The target was the bifunctional protein PyrR from Betaproteobacteria.

Target sequence: MNLPNAENLIESLKNKINEMIDENTVLIGVQRGGELILQKILPSLGSAVATGSIDTSFYRDDFSSRGLKIKNKPSKIDTEINGKHIILIDDVFSSGRTVRAAMNEIFDYGRPDKITLAVLIDRNEQELPISPQICIEKISLSKNQHLELVLDENKKFTFQLKESHV

Starting minibinder sequence: SEERKEIKEYRKYYLKKFKKLIKRIGLKNQDKAYKKFKDYLEKYPKSALNSEKIHEVINEIIKEFQQ

Folding the sequences together gives this model.
Amino acid sequence: MNLPNAENLIESLKNKINEMIDENTVLIGVQRGGELILQKILPSLGSAVATGSIDTSFYRDDFSSRGLKIKNKPSKIDTEINGKHIILIDDVFSSGRTVRAAMNEIFDYGRPDKITLAVLIDRNEQELPISPQICIEKISLSKNQHLELVLDENKKFTFQLKESHV
Amino acid sequence: SEERKEIKEYRKYYLKKFKKLIKRIGLKNQDKAYKKFKDYLEKYPKSALNSEKIHEVINEIIKEFQQ
Repeated sequence: MNLPNAENLIESLKNKINEMIDENTVLIGVQRGGELILQKILPSLGSAVATGSIDTSFYRDDFSSRGLKIKNKPSKIDTEINGKHIILIDDVFSSGRTVRAAMNEIFDYGRPDKITLAVLIDRNEQELPISPQICIEKISLSKNQHLELVLDENKKFTFQLKESHV
Repeated sequence: SEERKEIKEYRKYYLKKFKKLIKRIGLKNQDKAYKKFKDYLEKYPKSALNSEKIHEVINEIIKEFQQ
């Protein structure tokens, strides 16, 4: 199976997000992939828009077995989110558990009117009643496969497929 | 100073996150665990600027109190 072209998916996602932005919009990237996508697209968006970045580690369902991710940084949202329309950006949607944790983190900061989930890839492996409103591509992978968005030395995004041994 | 303001901000962030975390996972002896983390931040204030180190410390404290 050929992995999709990450740069093309990001451009498509940017175009869909750009169609939605207004003065009530806040773009929030889920660390790390969603945050990286947001940083990539932000300079080419057609309007100024408030942004944020969130760490989901403190709310993960598997915390007791896996602990905090060492590399994640504190959440940072430098704007009021009460009453706002959040566009929540992530790279790969799988079980929905990361998005559930992201929503818990968001609600620590306030009460948005609406959250729109936008992802590059939906693996169609929902374990929760959560699905993206914006999804550029759907792909099926095996349970032991992990799809990772990476940024190379030339600032080009690619997908890497990794296999779990546990 | 700017560094001191940043340290205070992250200390507040991590104490709040830690308190919510230990409640959510049902950690035993929560008051002692919280005090241990708070004491760490007081002894090593600049550690609040190093998220990798703070995550390691939190993981170690959680492991100690989970039994």

All structures and binding outcomes below were estimated computationally, and none was measured.

## Round 1

For binding to the target, I58W with N59F was predicted to be strongly detrimental. On binder helix 4, I58 had rested against target F58 and L68, while N59 had touched G67 and L68 and hydrogen-bonded to the L68 backbone. The variant could not be placed reliably on the target. The aromatic rings may have been too bulky, and phenylalanine could not supply the side-chain hydrogen bond. The starting design remained the current lead.

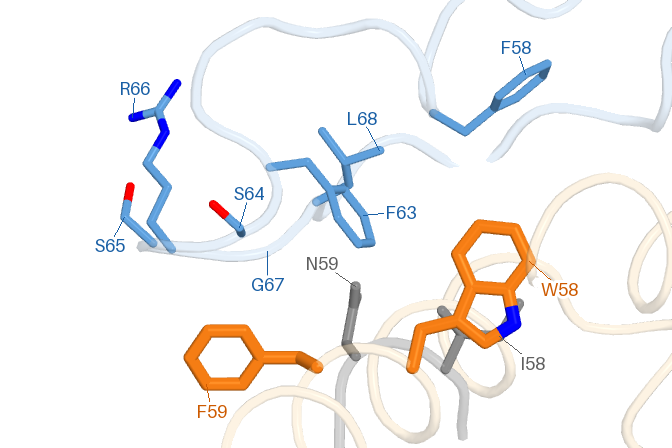
N59F and I58W near target F58, F63, G67 and L68, with old side chains gray, new ones orange and target residues blue. These views use one predicted model apiece and draw its polar contacts as dashes; the text counts only contacts that most of the models share.

## Round 2

The computed call for Y13Q, K17A and S51P was that binding went sharply down. On binder helix 1, Y13 had lain against target P74 and S75, and K17 had touched F58 and formed salt bridges with E105 and D108. Binder S51, on helix 4, had hydrogen-bonded to the backbone of target N72. The substitutions removed a ring, a charge and a hydroxyl together, and no dependable complex emerged.

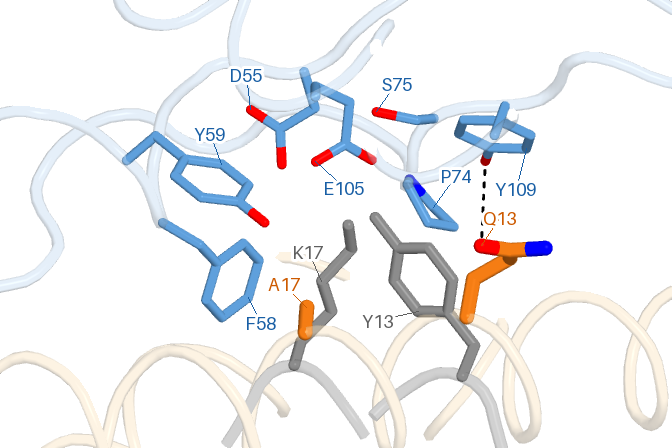
Y13Q and K17A with target F58, P74, S75 and E105.

## Round 3

For the Y10K, Y13V and K17S variant, predicted affinity fell far below that of the current lead, and its placement was uncertain. Both binder tyrosines had contacted target P74, whose ring is a good partner for aromatic side chains. Losing them probably weakened that patch, while a short, neutral serine could not replace the salt bridges from K17 to the target.

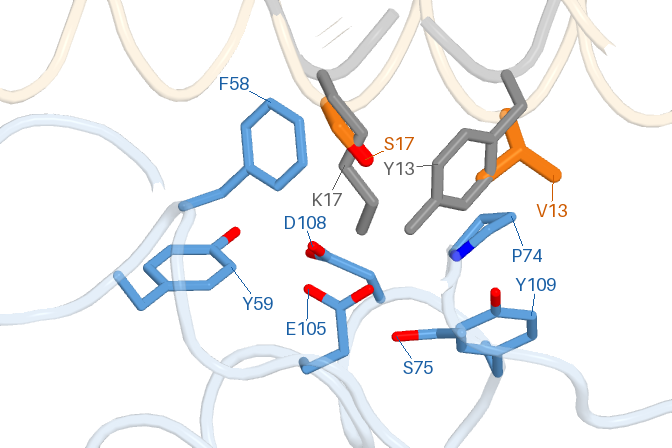
K17S and Y13V with target F58, P74, E105 and D108.

## Round 4

Modelled binding after K17F, R24M and E52V was far worse than that of the current lead. Besides the salt bridges of K17, the binder gave up the one from E52, on helix 4, to target K71. It also lost R24, on helix 1, which had hydrogen-bonded to the backbone of target F58 and R60. No convincing complex was found, suggesting that hydrophobic groups were poor replacements for this set of polar interactions.

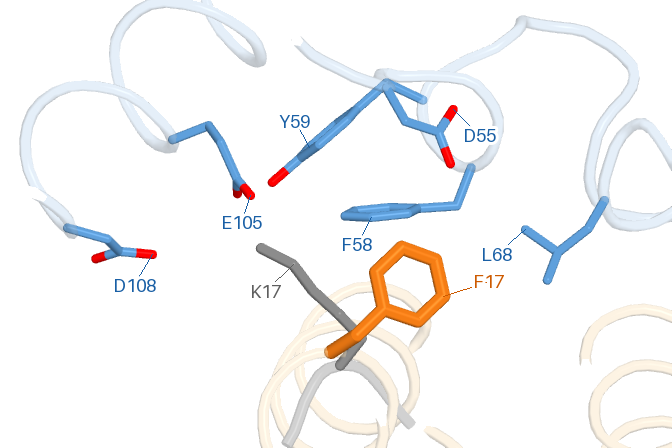
K17F with target F58, E105 and D108.

## Round 5

For binding to the target, Y13W with E56D was predicted to be beneficial. Y13 had touched target P74 and S75 and hydrogen-bonded to the S75 backbone. W13 lost that bond but kept both neighbors, reached D55 and F58, and hydrogen-bonded to Y109. Binder E56 had only grazed target I70, and D56 made no lasting contact.

Elsewhere, binder E52 lost contact with target I70, and binder H55 with K69 and N72. The broader reach of the indole ring plausibly outweighed these losses, although W13 was not tested alone. This variant became the current lead.

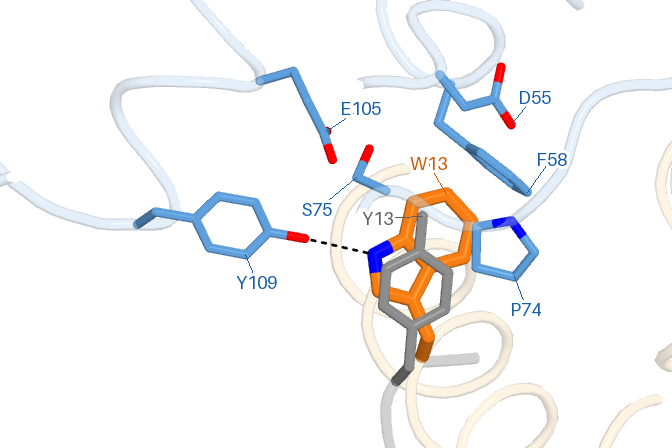
Y13W with target D55, F58, P74, S75 and Y109.

## Round 6

The computed call for L21F, R24V and N59D was that binding dropped steeply. On binder helix 1, F21 met the same target residues as L21, F58 and F63. V24, however, lost the arginine's hydrogen bond to the F58 backbone and its contact with target Y59. Binder N59 had by now been only a marginal contact, and D59 made no persistent one. Losing R24 was the most visible cost.

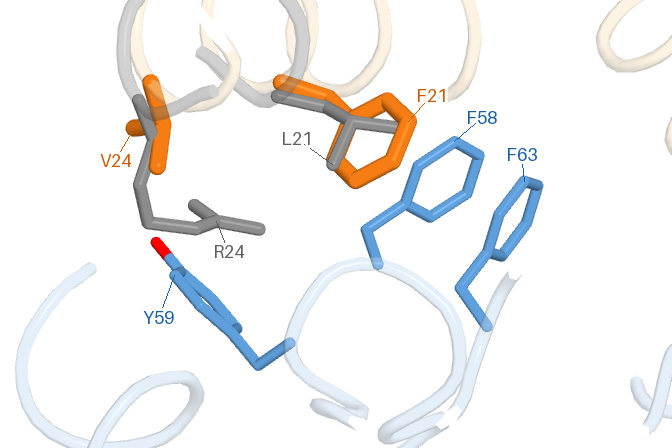
L21F and R24V with target F58, Y59 and F63.

## Round 7

For the R11K, E42D and Y44L variant, expected affinity fell far below that of the current lead. These binder positions, in helix 1, helix 2 and a loop respectively, had no sustained contact with the target before or after. The contacts therefore did not explain the result, though an effect on the binder's own fold was possible.

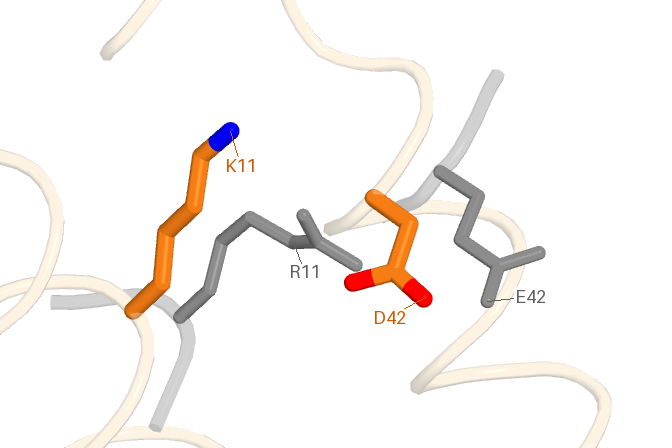
R11K and E42D, with no target residue close enough to be drawn.

## Round 8

Predicted binding after K17N and N59S was much worse than that of the current lead, and no reliable binding arrangement was found. Binder N59 had merely brushed target F63 and G67, so K17N was the likelier cause. Like alanine, serine and phenylalanine before it, asparagine lacked the positive charge needed to pair with target E105 and D108.

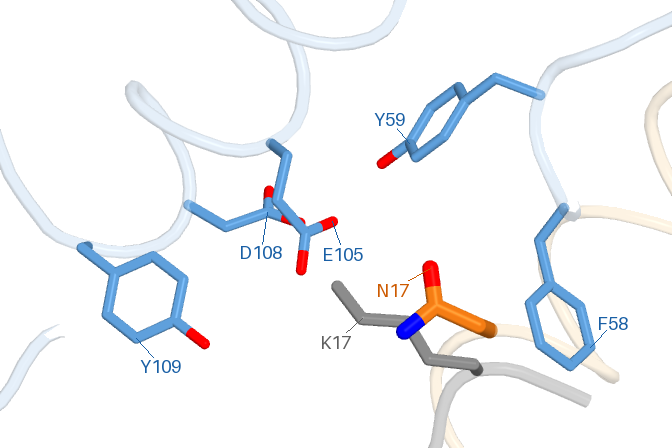
K17N with target F58, E105 and D108.

## Round 9

For binding to the target, the combination of E6Q, Y10D and H55W was computed to be beneficial. On binder helix 4, H55 had leaned on target L68, whereas W55 lay against S57, F58 and F63. Binder D10 still touched target P74, as the tyrosine had, and position 6 stayed out of the interface. Bringing a large ring against the target's phenylalanines was the most plausible source of the gain. All three substitutions passed into the current lead.

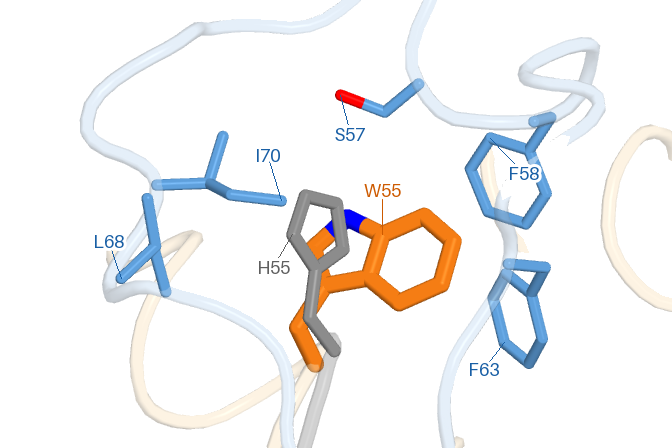
H55W with target S57, F58, F63 and L68.

## Round 10

The predicted call for D10Y, W13Y and Y44V was that binding went down. Y10 touched target P74 just as D10 had. Y13 retained P74 and S75 and hydrogen-bonded to D55 and S75, but lost the tryptophan's contact with F58 and its bond to Y109. This fitted a preference for tryptophan at binder position 13, although the other substitutions, including Y44V outside the interface, could have contributed.

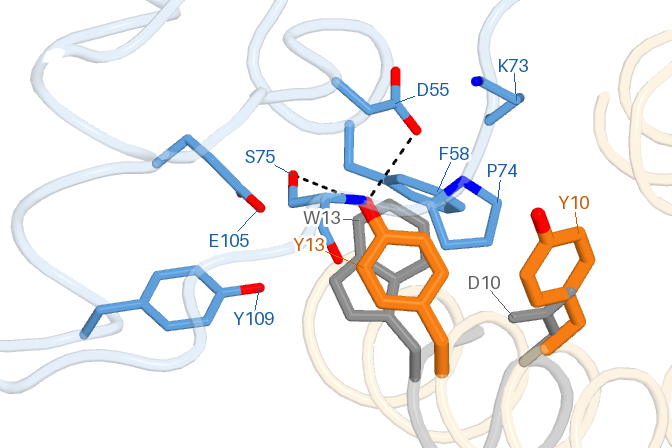
W13Y and D10Y with target D55, F58, P74, S75 and Y109.

## Round 11

For the R11K, K35E and N50D variant, predicted affinity rose above that of the current lead, which it replaced. None of these binder residues, in helix 1, helix 2 and a loop, engaged the target before or after. Binder S51, next to D50, gained a contact with target N72, so the benefit may have been indirect. The presence of R11K here suggested that E42D or Y44L had been the problem in round 7.

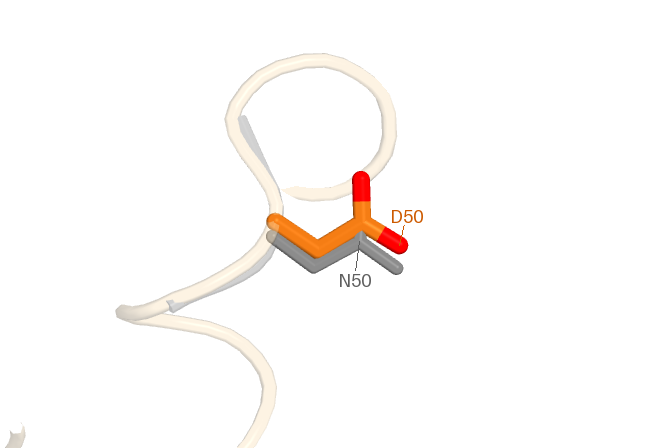
N50D, with no target residue close enough to be drawn.

## Round 12

Modelled binding after F18Y and L21D was far worse than that of the current lead, with no trustworthy placement on the target. On binder helix 1, F18 had only skimmed target F58, but L21 had sat against both F58 and F63. Burying a carboxylate against these nonpolar rings would be costly, making L21D the more likely cause.

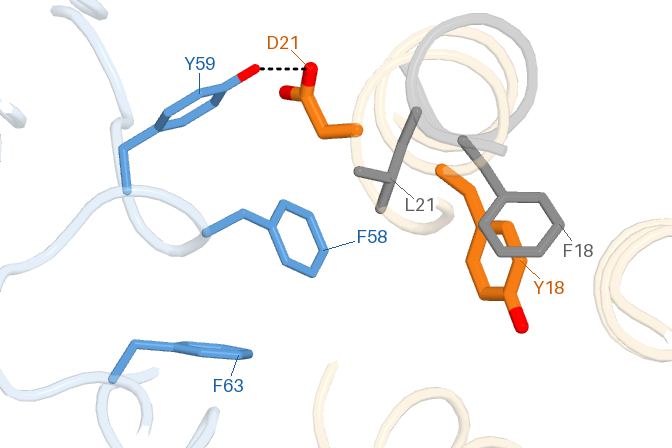
L21D and F18Y with target F58, Y59 and F63.

## Round 13

For binding to the target, K20R with L21K and R24A was predicted to be highly detrimental. On binder helix 1, R20 kept the lysine's salt bridge to target D108 and added a hydrogen bond to Y59. K21 still touched target F58 and F63 and hydrogen-bonded to the F58 backbone, while A24 lost the arginine's hold on F58 and Y59. Binder W13 also gained a bond to target E105, and S51 traded its packing against N72 for K71. The new hydrogen bonds apparently could not offset losing R24 and placing a charge beside aromatic rings.

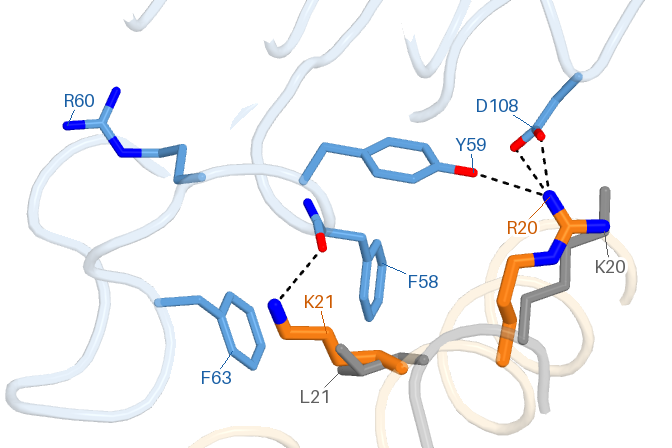
L21K and K20R with target F58, Y59, F63 and D108.

## Round 14

The computed call for K17R, F18L and D56E was that binding declined. R17 preserved the salt bridges to target E105 and D108, L18 made firmer contact with F58, and binder W13 gained contact with E105. However, E56 lost a faint contact with target K69, binder R24 left Y59, and S51 lost its bond to the I70 backbone and its packing against N72. The local gains may have come at the expense of the fit elsewhere.

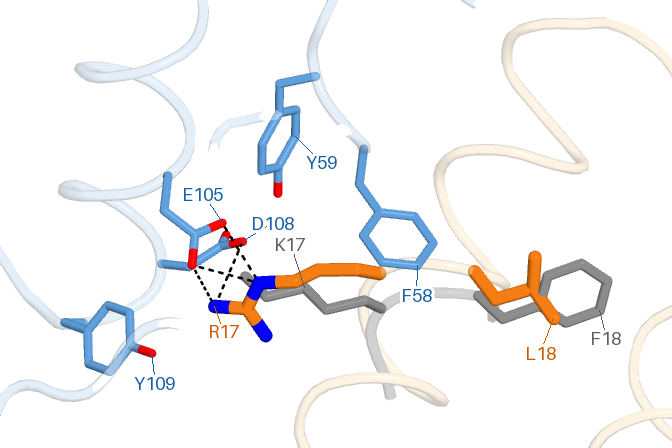
K17R and F18L with target F58, E105 and D108.

## Round 15

For the K20E and R24Q variant, predicted affinity fell steeply relative to the current lead, and the complex could not be modelled with confidence. K20 had paired with target D108, which a glutamate would be expected to repel. Glutamine was also shorter than R24 and may have been unable to reach target F58 and Y59 in the same way.

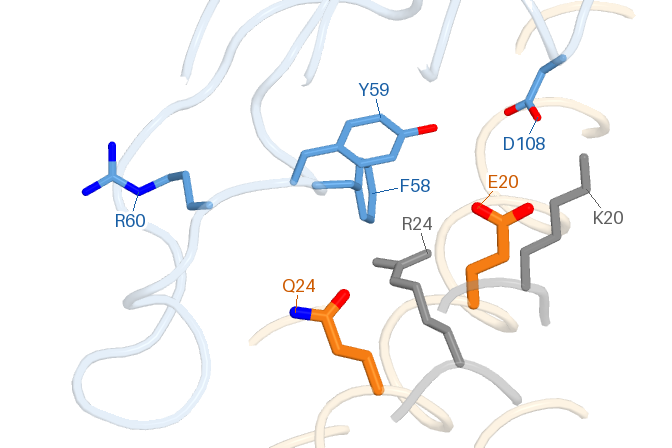
K20E and R24Q with target F58, Y59 and D108.

## Round 16

Expected binding after D10N, S51D and E52D was much worse than that of the current lead. N10 kept the contact with target P74. D51 touched K71 and N72 but lost the serine's hydrogen bonds to the backbone of target I70 and N72. E52 had lain along target K69, I70 and K71, with a main-chain hydrogen bond to I70 and a salt bridge to K71, whereas D52 merely touched K71. The aspartates seemed to loosen the hold of binder helix 4 on this loop.

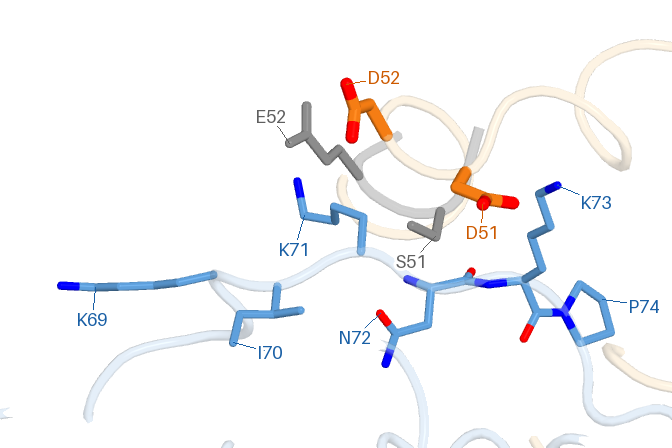
S51D and E52D with target K69, I70, K71 and N72.

## Round 17

For binding to the target, W13N with E52D was predicted to be strongly detrimental, and the binder shifted position. N13 kept none of the tryptophan's contacts. D52 touched target K71 and N72, but its salt bridge was now to R32 instead of K71. Binder N59 gained a hydrogen bond to the target L68 backbone, while D10 left P74, R24 left Y59 and S51 lost its bond to I70. Shortening side chains on both helices probably removed the anchors that had set the binder's position.

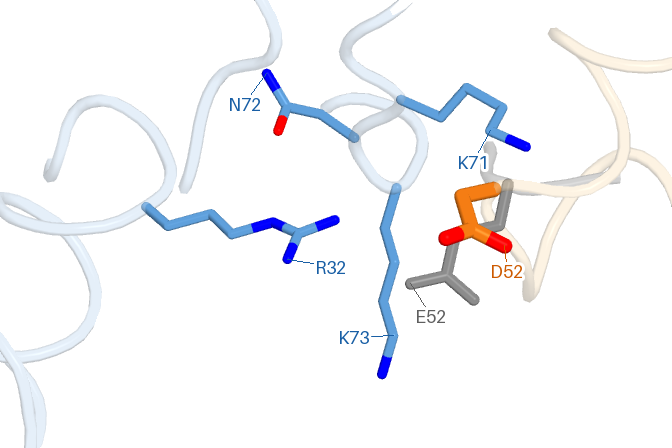
E52D with target R32, K71 and N72, the old binder overlaid on the new pose.

## The final design

The best design was that of round 11, carrying E6Q, Y10D, R11K, Y13W, K35E, N50D, H55W and E56D. It was predicted to bind far better than the starting design, and its interface was modelled with confidence.

Final sequence: SEERKQIKEDKKWYLKKFKKLIKRIGLKNQDKAYEKFKDYLEKYPKSALDSEKIWDVINEIIKEFQQ

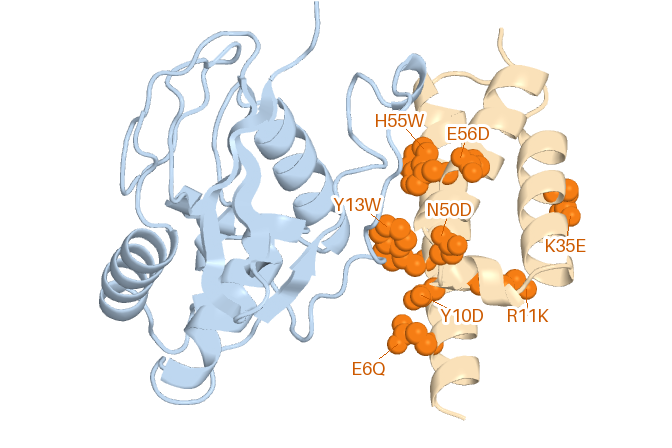
The final complex, with the target pale blue, the binder pale orange and side chains that differ from the start as orange spheres.

## What the target wants

The predictions favored aromatic and aliphatic side chains around target F58, F63 and P74. On the binder, this meant tryptophan at 13 and 55 and leucine at 21, supported by Y14, I25, I58 and I62. Position 10 accommodated aspartate in place of tyrosine.

Around this patch, they favored lysines at binder positions 17 and 20, facing target E105 and D108, and arginine at 24, reaching target Y59 and the F58 backbone. Binder S51 and E52 held the target loop from K69 to N72, with glutamate supplying the reach to pair with K71.

The predictions disfavored variants with smaller residues at binder position 13, a neutral residue at 17, an acid at 20, a charge at 21, any tested replacement of R24, aspartate at 52, or large rings at 58 and 59 together. Variants that replaced Y44 also fared worse, although it lay outside the interface. Because every round combined substitutions, these preferences remained inferences about individual positions.